Side-chain swaps in a nanobody against a Sphingomonas PqqD family protein

The target was a PqqD family protein from an unclassified Sphingomonas: MTITDDMMISQTGNALSTEIDGEAVLIGLETGRYFGLDSIGTEIWRRIEQPCRLDRLCTDLAEAFEGDPAMITAETRAFLALLVERDLARAA

The starting binder was a nanobody of 126 residues: QVQLQESGGGLVAAGGSLRLSCAASGNVPKGYIMGWYRQAPGKERELVASIIIEDFEAYADSVKGRFTISRDNAKNTVYLAMASLKPEDTAVYYCAAHELERGGDGPVFLDGDQYWGQGTQVTVSS

This is the structural model for those sequences.
Amino acid sequence: MTITDDMMISQTGNALSTEIDGEAVLIGLETGRYFGLDSIGTEIWRRIEQPCRLDRLCTDLAEAFEGDPAMITAETRAFLALLVERDLARAA
Amino acid sequence: QVQLQESGGGLVAAGGSLRLSCAASGNVPKGYIMGWYRQAPGKERELVASIIIEDFEAYADSVKGRFTISRDNAKNTVYLAMASLKPEDTAVYYCAAHELERGGDGPVFLDGDQYWGQGTQVTVSS
Repeated sequence: MTITDDMMISQTGNALSTEIDGEAVLIGLETGRYFGLDSIGTEIWRRIEQPCRLDRLCTDLAEAFEGDPAMITAETRAFLALLVERDLARAA
Repeated sequence: QVQLQESGGGLVAAGGSLRLSCAASGNVPKGYIMGWYRQAPGKERELVASIIIEDFEAYADSVKGRFTISRDNAKNTVYLAMASLKPEDTAVYYCAAHELERGGDGPVFLDGDQYWGQGTQVTVSS
């Protein structure tokens, strides 16, 4: 699935989540599979609780975290693609 | 190697109760998550209940209010208390343990390892 800058990204509601020491653990309700996120992944997860444009999300993360904005954007896009693949997020 | 052994299954009348146990032995991974799954004939295995750490519990909608998952960490054992059983609860019940990697560089999306027991049959008669 290709995710474009103008798409809205949000959680599907197909998983329950909890945080352990600031890092999310997700359980996919239909698949019964568990997923762990690191602190950065957890921050992205929180930010898509409500729909958010991909380009705005990447811009906001590049401002919030130290590092190369192009790298942050690429890593964020790759992570979101995995979430969409696993039916944990949607892009519309 | 982690080995999981379920027990407590059997034949029970509708409306009855059972308590399943799942004992973990061997090199039990730290930080693992325990869950109960079931598989009825001709159906795919489905999640029934899960417990993360000590007290975050998740349940399938079909068992909410009737089933309770719990854990005794000193014994490396998880339990499934089943009440108000229905014929549609008939299945082989499997215990699973999931090792979940936490912490790492950058945004990470990880599956943990999964370990499965051999299953215990629960049969609910009408």

The site centred on the target's strand residues Arg33 to Leu37, with Tyr34 touched by all three of the nanobody's binding loops, or CDRs. CDR2 also met target Ser17, Thr18, Ile20 and Val25, while CDR3 reached past target Asp38 to a helical surface bearing Ile40, Glu75, Phe79, Leu82 and Arg86.

All structures and changes in binding described here were computed, and none was measured. Residues are numbered sequentially along each chain, with no antibody numbering scheme. Each round edited the best design so far, called the parent.

1. P107R+L110D changed CDR3. Binder Pro107 had rested against target Ile40, Ile44, Glu75 and Phe79, and binder Leu110 had shared a backbone hydrogen bond with target Gly36. Per the model, the pair probably boosted affinity, and this design became the parent. Arg107 formed salt bridges with target Asp38 and Glu75, bonded backbone to backbone with Asp38, and still touched Ile40 and Phe79. Asp110 lay against target Phe35 and paired with Arg86. Between them, binder Val108 gained target Leu37, Phe79 and Leu82, while binder Phe109 left Phe35, Phe79 and Leu83. Matching the charges around this hydrophobic patch likely helped, though neither swap was tested alone.

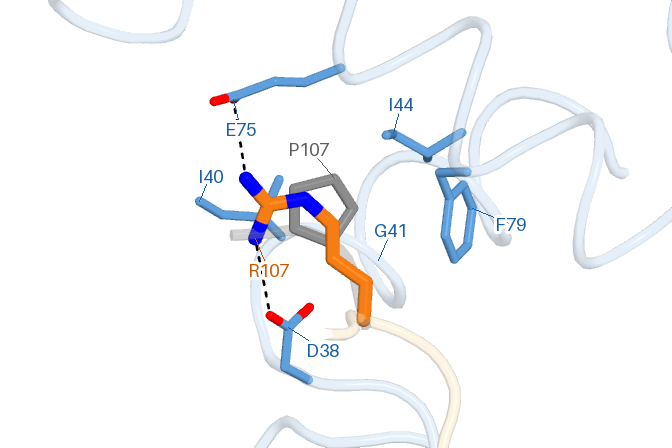
P107R near target Asp38, Ile40, Glu75 and Phe79, with the old side chain in gray, the new one in orange and target residues in blue. The close-ups each come from a single predicted structure, whose polar contacts are dashed; the text goes by what most predictions agree on, which may be fewer bonds.

2. D111E lengthened a CDR3 acid that had touched target Tyr34 and hydrogen-bonded to its backbone. Edited this way, the binder was predicted to bind about as strongly, so the parent stayed. Glu111 kept a hydrogen bond to the Tyr34 backbone and reached target Arg33, but the bond between the two main chains was gone. The gain and the loss may have cancelled.

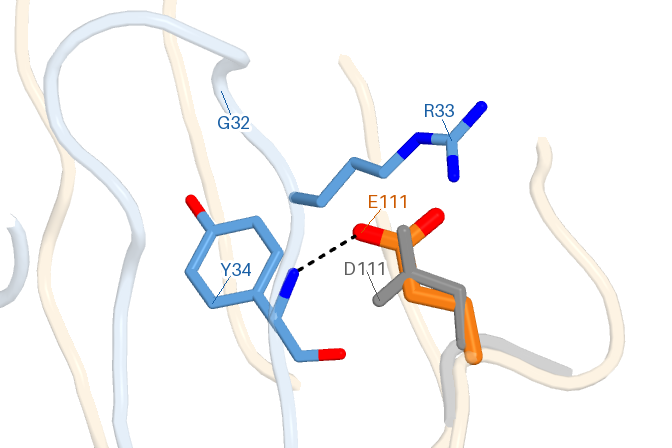
D111E beside target Gly32, Arg33 and Tyr34.

3. L100S+D110F replaced CDR3 Leu100, which had covered target Val25, Tyr34 and Phe35, and Asp110, which had met target Phe35 and Arg86. The computed call was far worse, and the pair was dropped. The variant could not be placed reliably on the target, so its contacts were unknown. Serine offers little hydrophobic surface and phenylalanine cannot form a salt bridge, so either swap might have been costly.

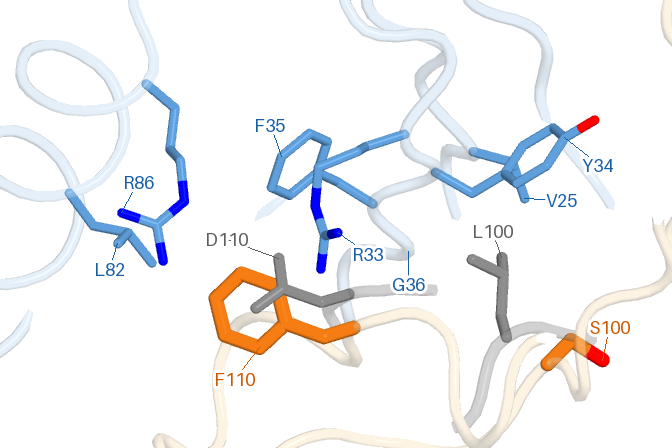
L100S+D110F with target Val25, Tyr34, Phe35 and Arg86.

4. I52L+F56Y altered CDR2, where Ile52 had packed against target Val25 and Tyr34, and Phe56 against target Leu16, Ser17 and Thr18. With these swaps, the binder's predicted grip was far worse, and the parent was kept. No trustworthy arrangement of the complex emerged. Moving a branch point and adding a hydroxyl look conservative, but a close fit against the target's strands may have left no room for one or both.

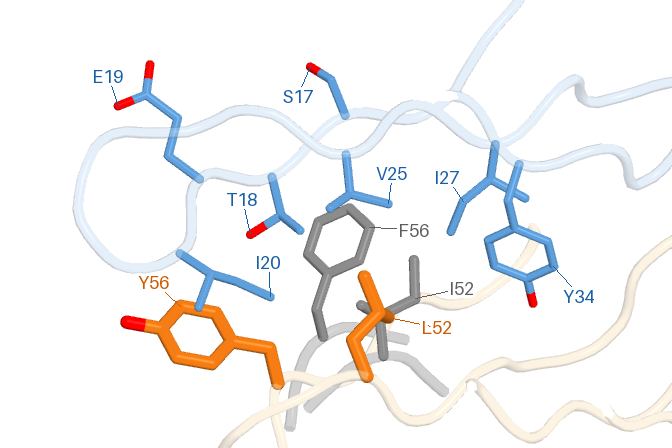
I52L+F56Y with target Ser17, Thr18, Val25, Ile27 and Tyr34.

5. H98M+R107M put methionines into CDR3. His98 had touched target Tyr34, and Arg107 had bridged target Asp38 and Glu75. Frankly, the modelled mutant looked like a step backward, and it was set aside. Met98 still touched Tyr34. Met107 kept the backbone bond to Asp38 and spread over target Ile40, Gly41, Ile44, Glu75 and Phe79, but made no salt bridges. Binder Leu47 also lost target Ile27 and Gly32, and binder Leu100 lost Phe35. Packing plausibly failed to replace charge pairing, although the swap at 98 may have contributed.

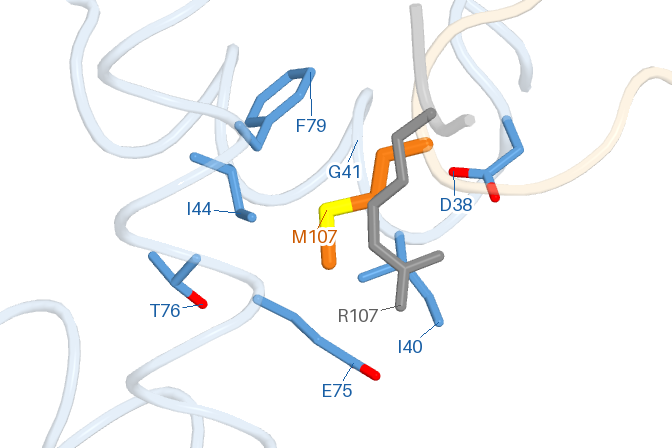
R107M among target Asp38, Ile40, Ile44, Glu75 and Phe79.

6. R102N+D110Y exchanged two charged CDR3 residues: Arg102 had paired with target Glu23, and Asp110 with target Arg86. The variant's predicted affinity came out behind the parent's, and it was not kept. Asn102 found no lasting partner, and Tyr110 touched only target Gly36. Nearby contacts slipped too, including that of binder Val108 with target Leu82. The missing salt bridges were a likely cause. As in round 3, an aromatic at 110 accompanied a decline without being isolated as the reason.

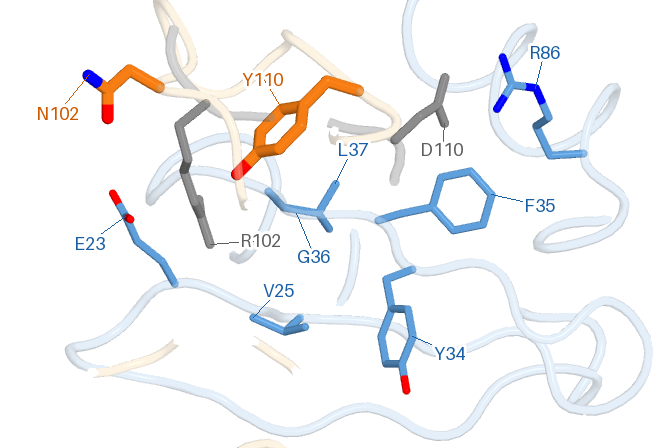
R102N+D110Y with target Glu23, Phe35, Gly36 and Arg86.

7. L100I+F109W reshaped two hydrophobic CDR3 residues. Leu100 had contacted target Val25, Tyr34 and Phe35, while Phe109 had lain along target Gly36, Leu37 and Asp38, with a backbone bond to Gly36. Per the model, the pair probably left affinity about unchanged, and the parent stood. Trp109 reproduced the phenylalanine's contacts, Ile100 lost Val25, and binder Val108 lost target Phe79. The preserved backbone pairing may explain why the larger ring was tolerated.

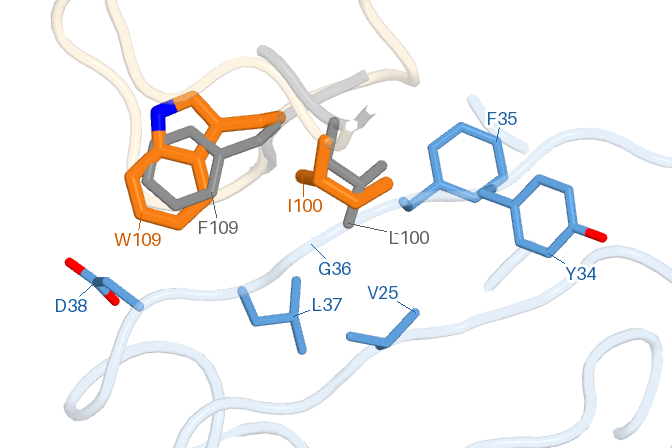
L100I+F109W along target Val25 and Tyr34 through Asp38.

8. I52T put a smaller, polar residue in place of the CDR2 isoleucine that had leaned on target Val25 and Tyr34. So edited, the binder was expected to bind far less strongly, and the swap was discarded. Its placement was too uncertain to read contacts from, but this single swap showed that position 52 was sensitive. Threonine keeps isoleucine's branching and leucine keeps its hydrophobicity, so this result and round 4 together suggested that both properties might matter.

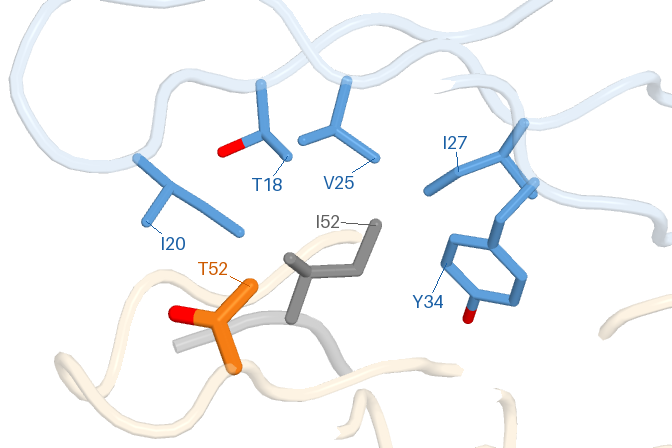
I52T with target Thr18, Ile20, Val25, Ile27 and Tyr34.

9. V108I+F109W enlarged neighbours in CDR3. Val108 had sat among target Phe35, Leu37, Phe79 and Leu82, and Phe109 along target Gly36 to Asp38. The model's call was better, making this the new parent. Both residues kept the same partners, so the contacts alone did not explain the gain. Isoleucine may have filled the hydrophobic patch more fully. Trp109 had also appeared in the neutral round 7, but with a different companion, so the credit stayed with the pair.

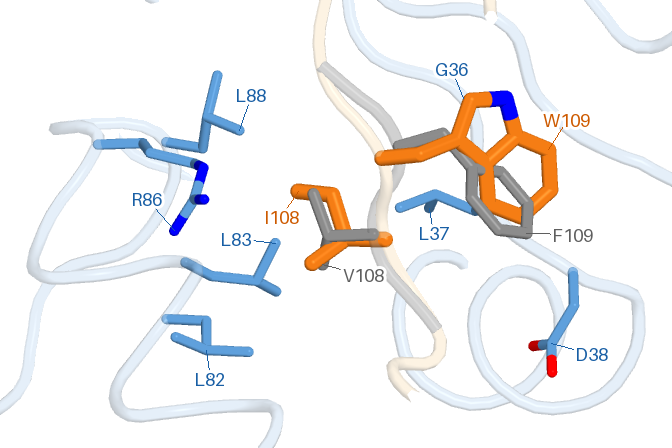
V108I+F109W with target Gly36, Leu37, Asp38 and Leu82.

10. F56N+H98V replaced the CDR2 ring that had covered target Ser17 and Thr18 and the CDR3 histidine beside target Tyr34. With this pair, the binder gripped the target worse in the prediction, and the parent remained. Asn56 only grazed target Thr18, Glu19 and Ile20, whereas Val98 still met Tyr34. Binder Asp111 gained a salt bridge to target Arg33, and binder Leu47 lost target Gly32. Losing the broad aromatic face at 56 seemed the likelier cause, though it was not tested separately.

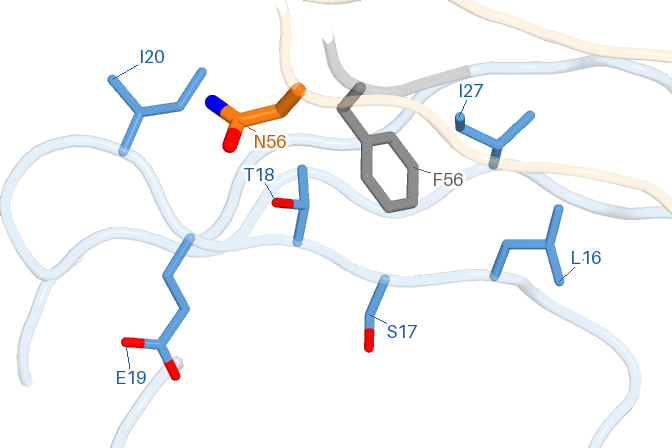
F56N beside target Leu16 through Ile20 and Ile27.

11. E54N turned a CDR2 glutamate with no persistent target contact into a shorter, neutral amide. The modelled mutant honestly looked like an improvement, and it became the parent. Asn54 hydrogen-bonded to target Thr18 and rested against Ile20, while binder Ala58 gained contact with target Ile27. An amide can both donate and accept hydrogen bonds and costs less to bury than a carboxylate, which probably suited this spot. Removing a negative charge near target Glu19 may also have helped.

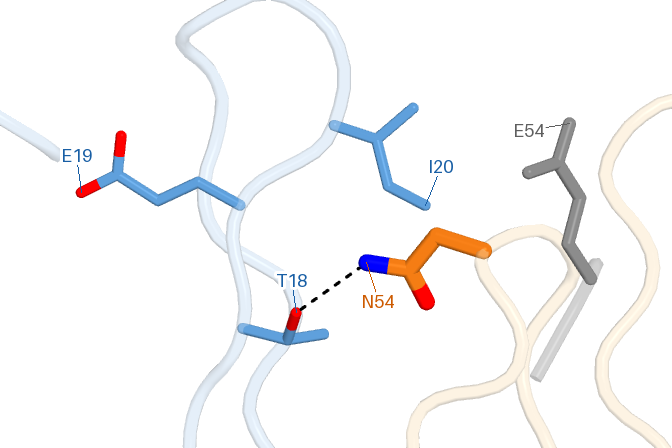
E54N beside target Thr18, Glu19 and Ile20.

12. R107S+W109Y changed CDR3 Arg107, which had bridged target Asp38 and Glu75 while touching Ile40, Gly41 and Phe79, and Trp109, which had lined target Gly36 to Asp38. Set against the parent, the variant's computed affinity came out behind, and it was dropped. Both backbone bonds survived, and Ser107 hydrogen-bonded to Asp38 and touched Phe79, but the salt bridges vanished. Tyr109 contacted only Gly36, and binder Ile108 traded target Phe79 for Arg86. As in round 5, backbone pairing apparently could not compensate for the side-chain interactions given up.

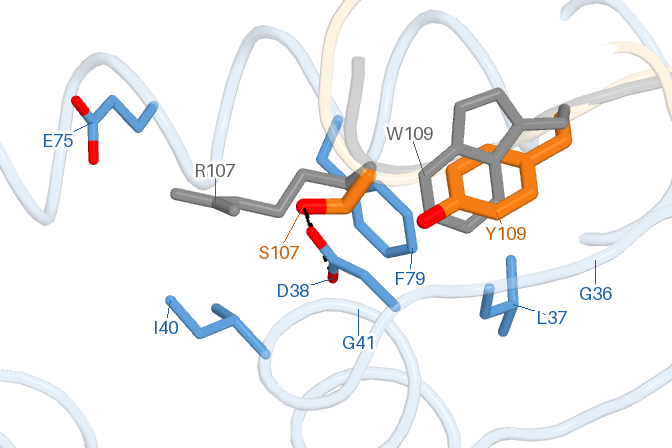
R107S+W109Y with target Gly36, Leu37, Asp38, Glu75 and Phe79.

13. P29S+D111I changed a CDR1 proline with no stable target contact and the CDR3 aspartate that, in this parent, paired with target Arg33 and bonded backbone to backbone with Tyr34. Per the model, the swaps probably raised affinity, and both were carried forward. Ile111 gave up the salt bridge but kept the backbone bond and packed against target Tyr34 and Phe35. Ser29 found no steady partner. Binder Asn54 gained a hydrogen bond to the backbone of target Glu19, while binder Leu100 withdrew from Val25, Tyr34 and Phe35. A hydrophobic residue at 111 may have suited those aromatics, though an indirect effect of Ser29 remained possible.

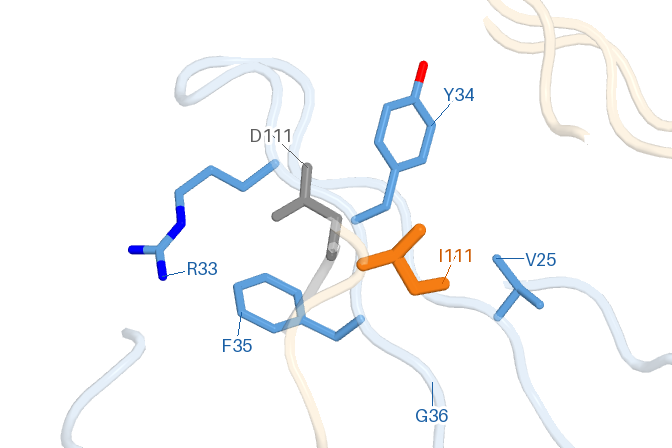
D111I with target Arg33, Tyr34 and Phe35.

14. K30G+G112D altered CDR1 Lys30 and CDR3 Gly112, neither of which had touched the target consistently. Edited in this way, the binder was predicted to bind about as strongly, and the parent was retained. Neither new residue engaged the target, which probably explained why the shift in charge mattered so little.

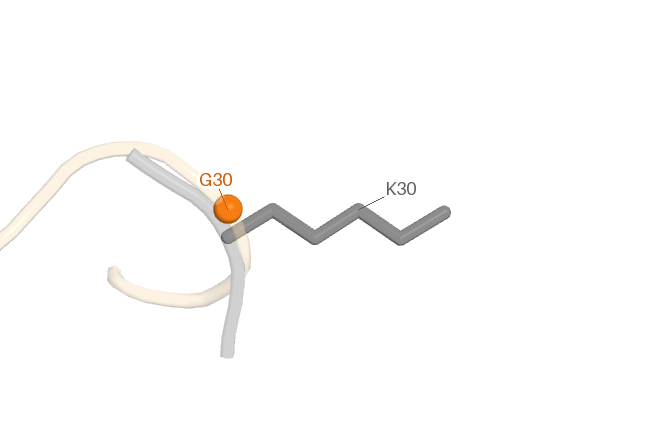
K30G, with no target residue near enough to be drawn.

15. N54Y+R102P replaced CDR2 Asn54, which had hydrogen-bonded to target Thr18 and Glu19 and touched Ile20, and CDR3 Arg102, by then paired with target Glu23 and Asp38. The predicted verdict was far worse, and the pair was rejected. Neither new residue held a contact, and binder Ile52 and Phe56 lost target Ile27, although binder Leu47 gained it. Tyrosine may have been too bulky for the asparagine's niche, while proline removed a charge and could have distorted the loop.

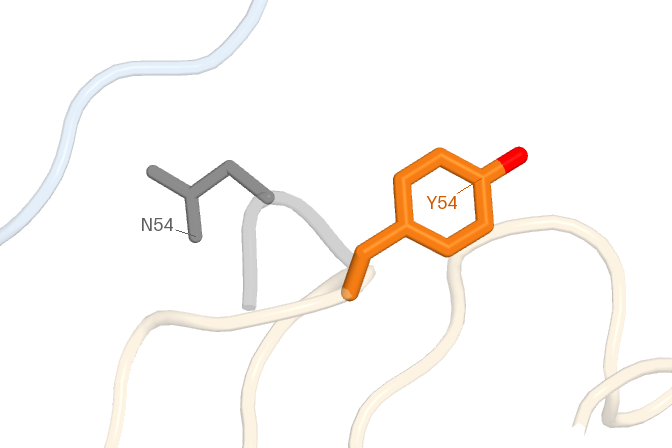
N54Y, with the old binder laid onto the new pose and no target residue close enough to be drawn.

16. H98N+G106L changed CDR3 His98, which had rested on target Tyr34, and Gly106, which had only brushed target Asp38. With these swaps, the modelled grip was about the same, and the parent stayed. Asn98 still met Tyr34, and Leu106 merely skimmed Asp38. Binder Tyr37 gained contact with target Gly32, while binder Asn54 lost its bond to target Glu19. The added leucine seemed to find little surface to use.

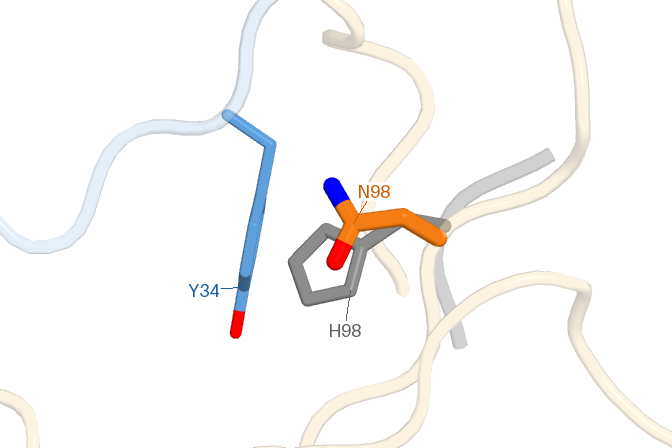
H98N beside target Tyr34.

The best design overall came from round 13 and carried P29S+E54N+P107R+V108I+F109W+L110D+D111I. It was predicted to bind far better than the starting nanobody, with a confidently modelled interface.

Its sequence was: QVQLQESGGGLVAAGGSLRLSCAASGNVSKGYIMGWYRQAPGKERELVASIIINDFEAYADSVKGRFTISRDNAKNTVYLAMASLKPEDTAVYYCAAHELERGGDGRIWDIGDQYWGQGTQVTVSS

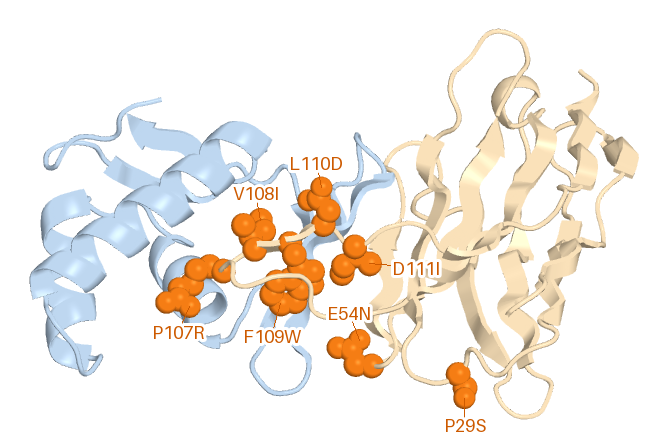
The whole final complex, with the target in pale blue, the binder in pale orange and the side chains that differ from the start as orange spheres.

For this target, the predictions favored a CDR3 whose backbone at 107, 109 and 111 paired with target Asp38, Gly36 and Tyr34. Along that stretch, they favored a hydrophobic side chain at 108 against target Phe35, Leu37, Phe79 and Leu82, a large aromatic at 109, and isoleucine at 111. Complementary charges ringed this core: binder Arg107 with target Asp38 and Glu75, binder Asp110 with target Arg33 and Arg86, and binder Arg102 with target Glu23 and Asp38. Most of these preferences were inferred from paired swaps.

The clearest single-swap evidence lay in CDR2, where the predictions favored isoleucine at 52 and a small neutral amide at 54, facing target Thr18 to Ile20. Phenylalanine at 56 completed that surface, while binder Ile33, Ser50 and His98 surrounded target Tyr34. Binder positions 30, 106 and 112 appeared tolerant, as did 98 toward asparagine. The predictions went against designs that altered Ile52 or Phe56, put a bulky ring at 54, or removed the charges at 102, 107 or 110.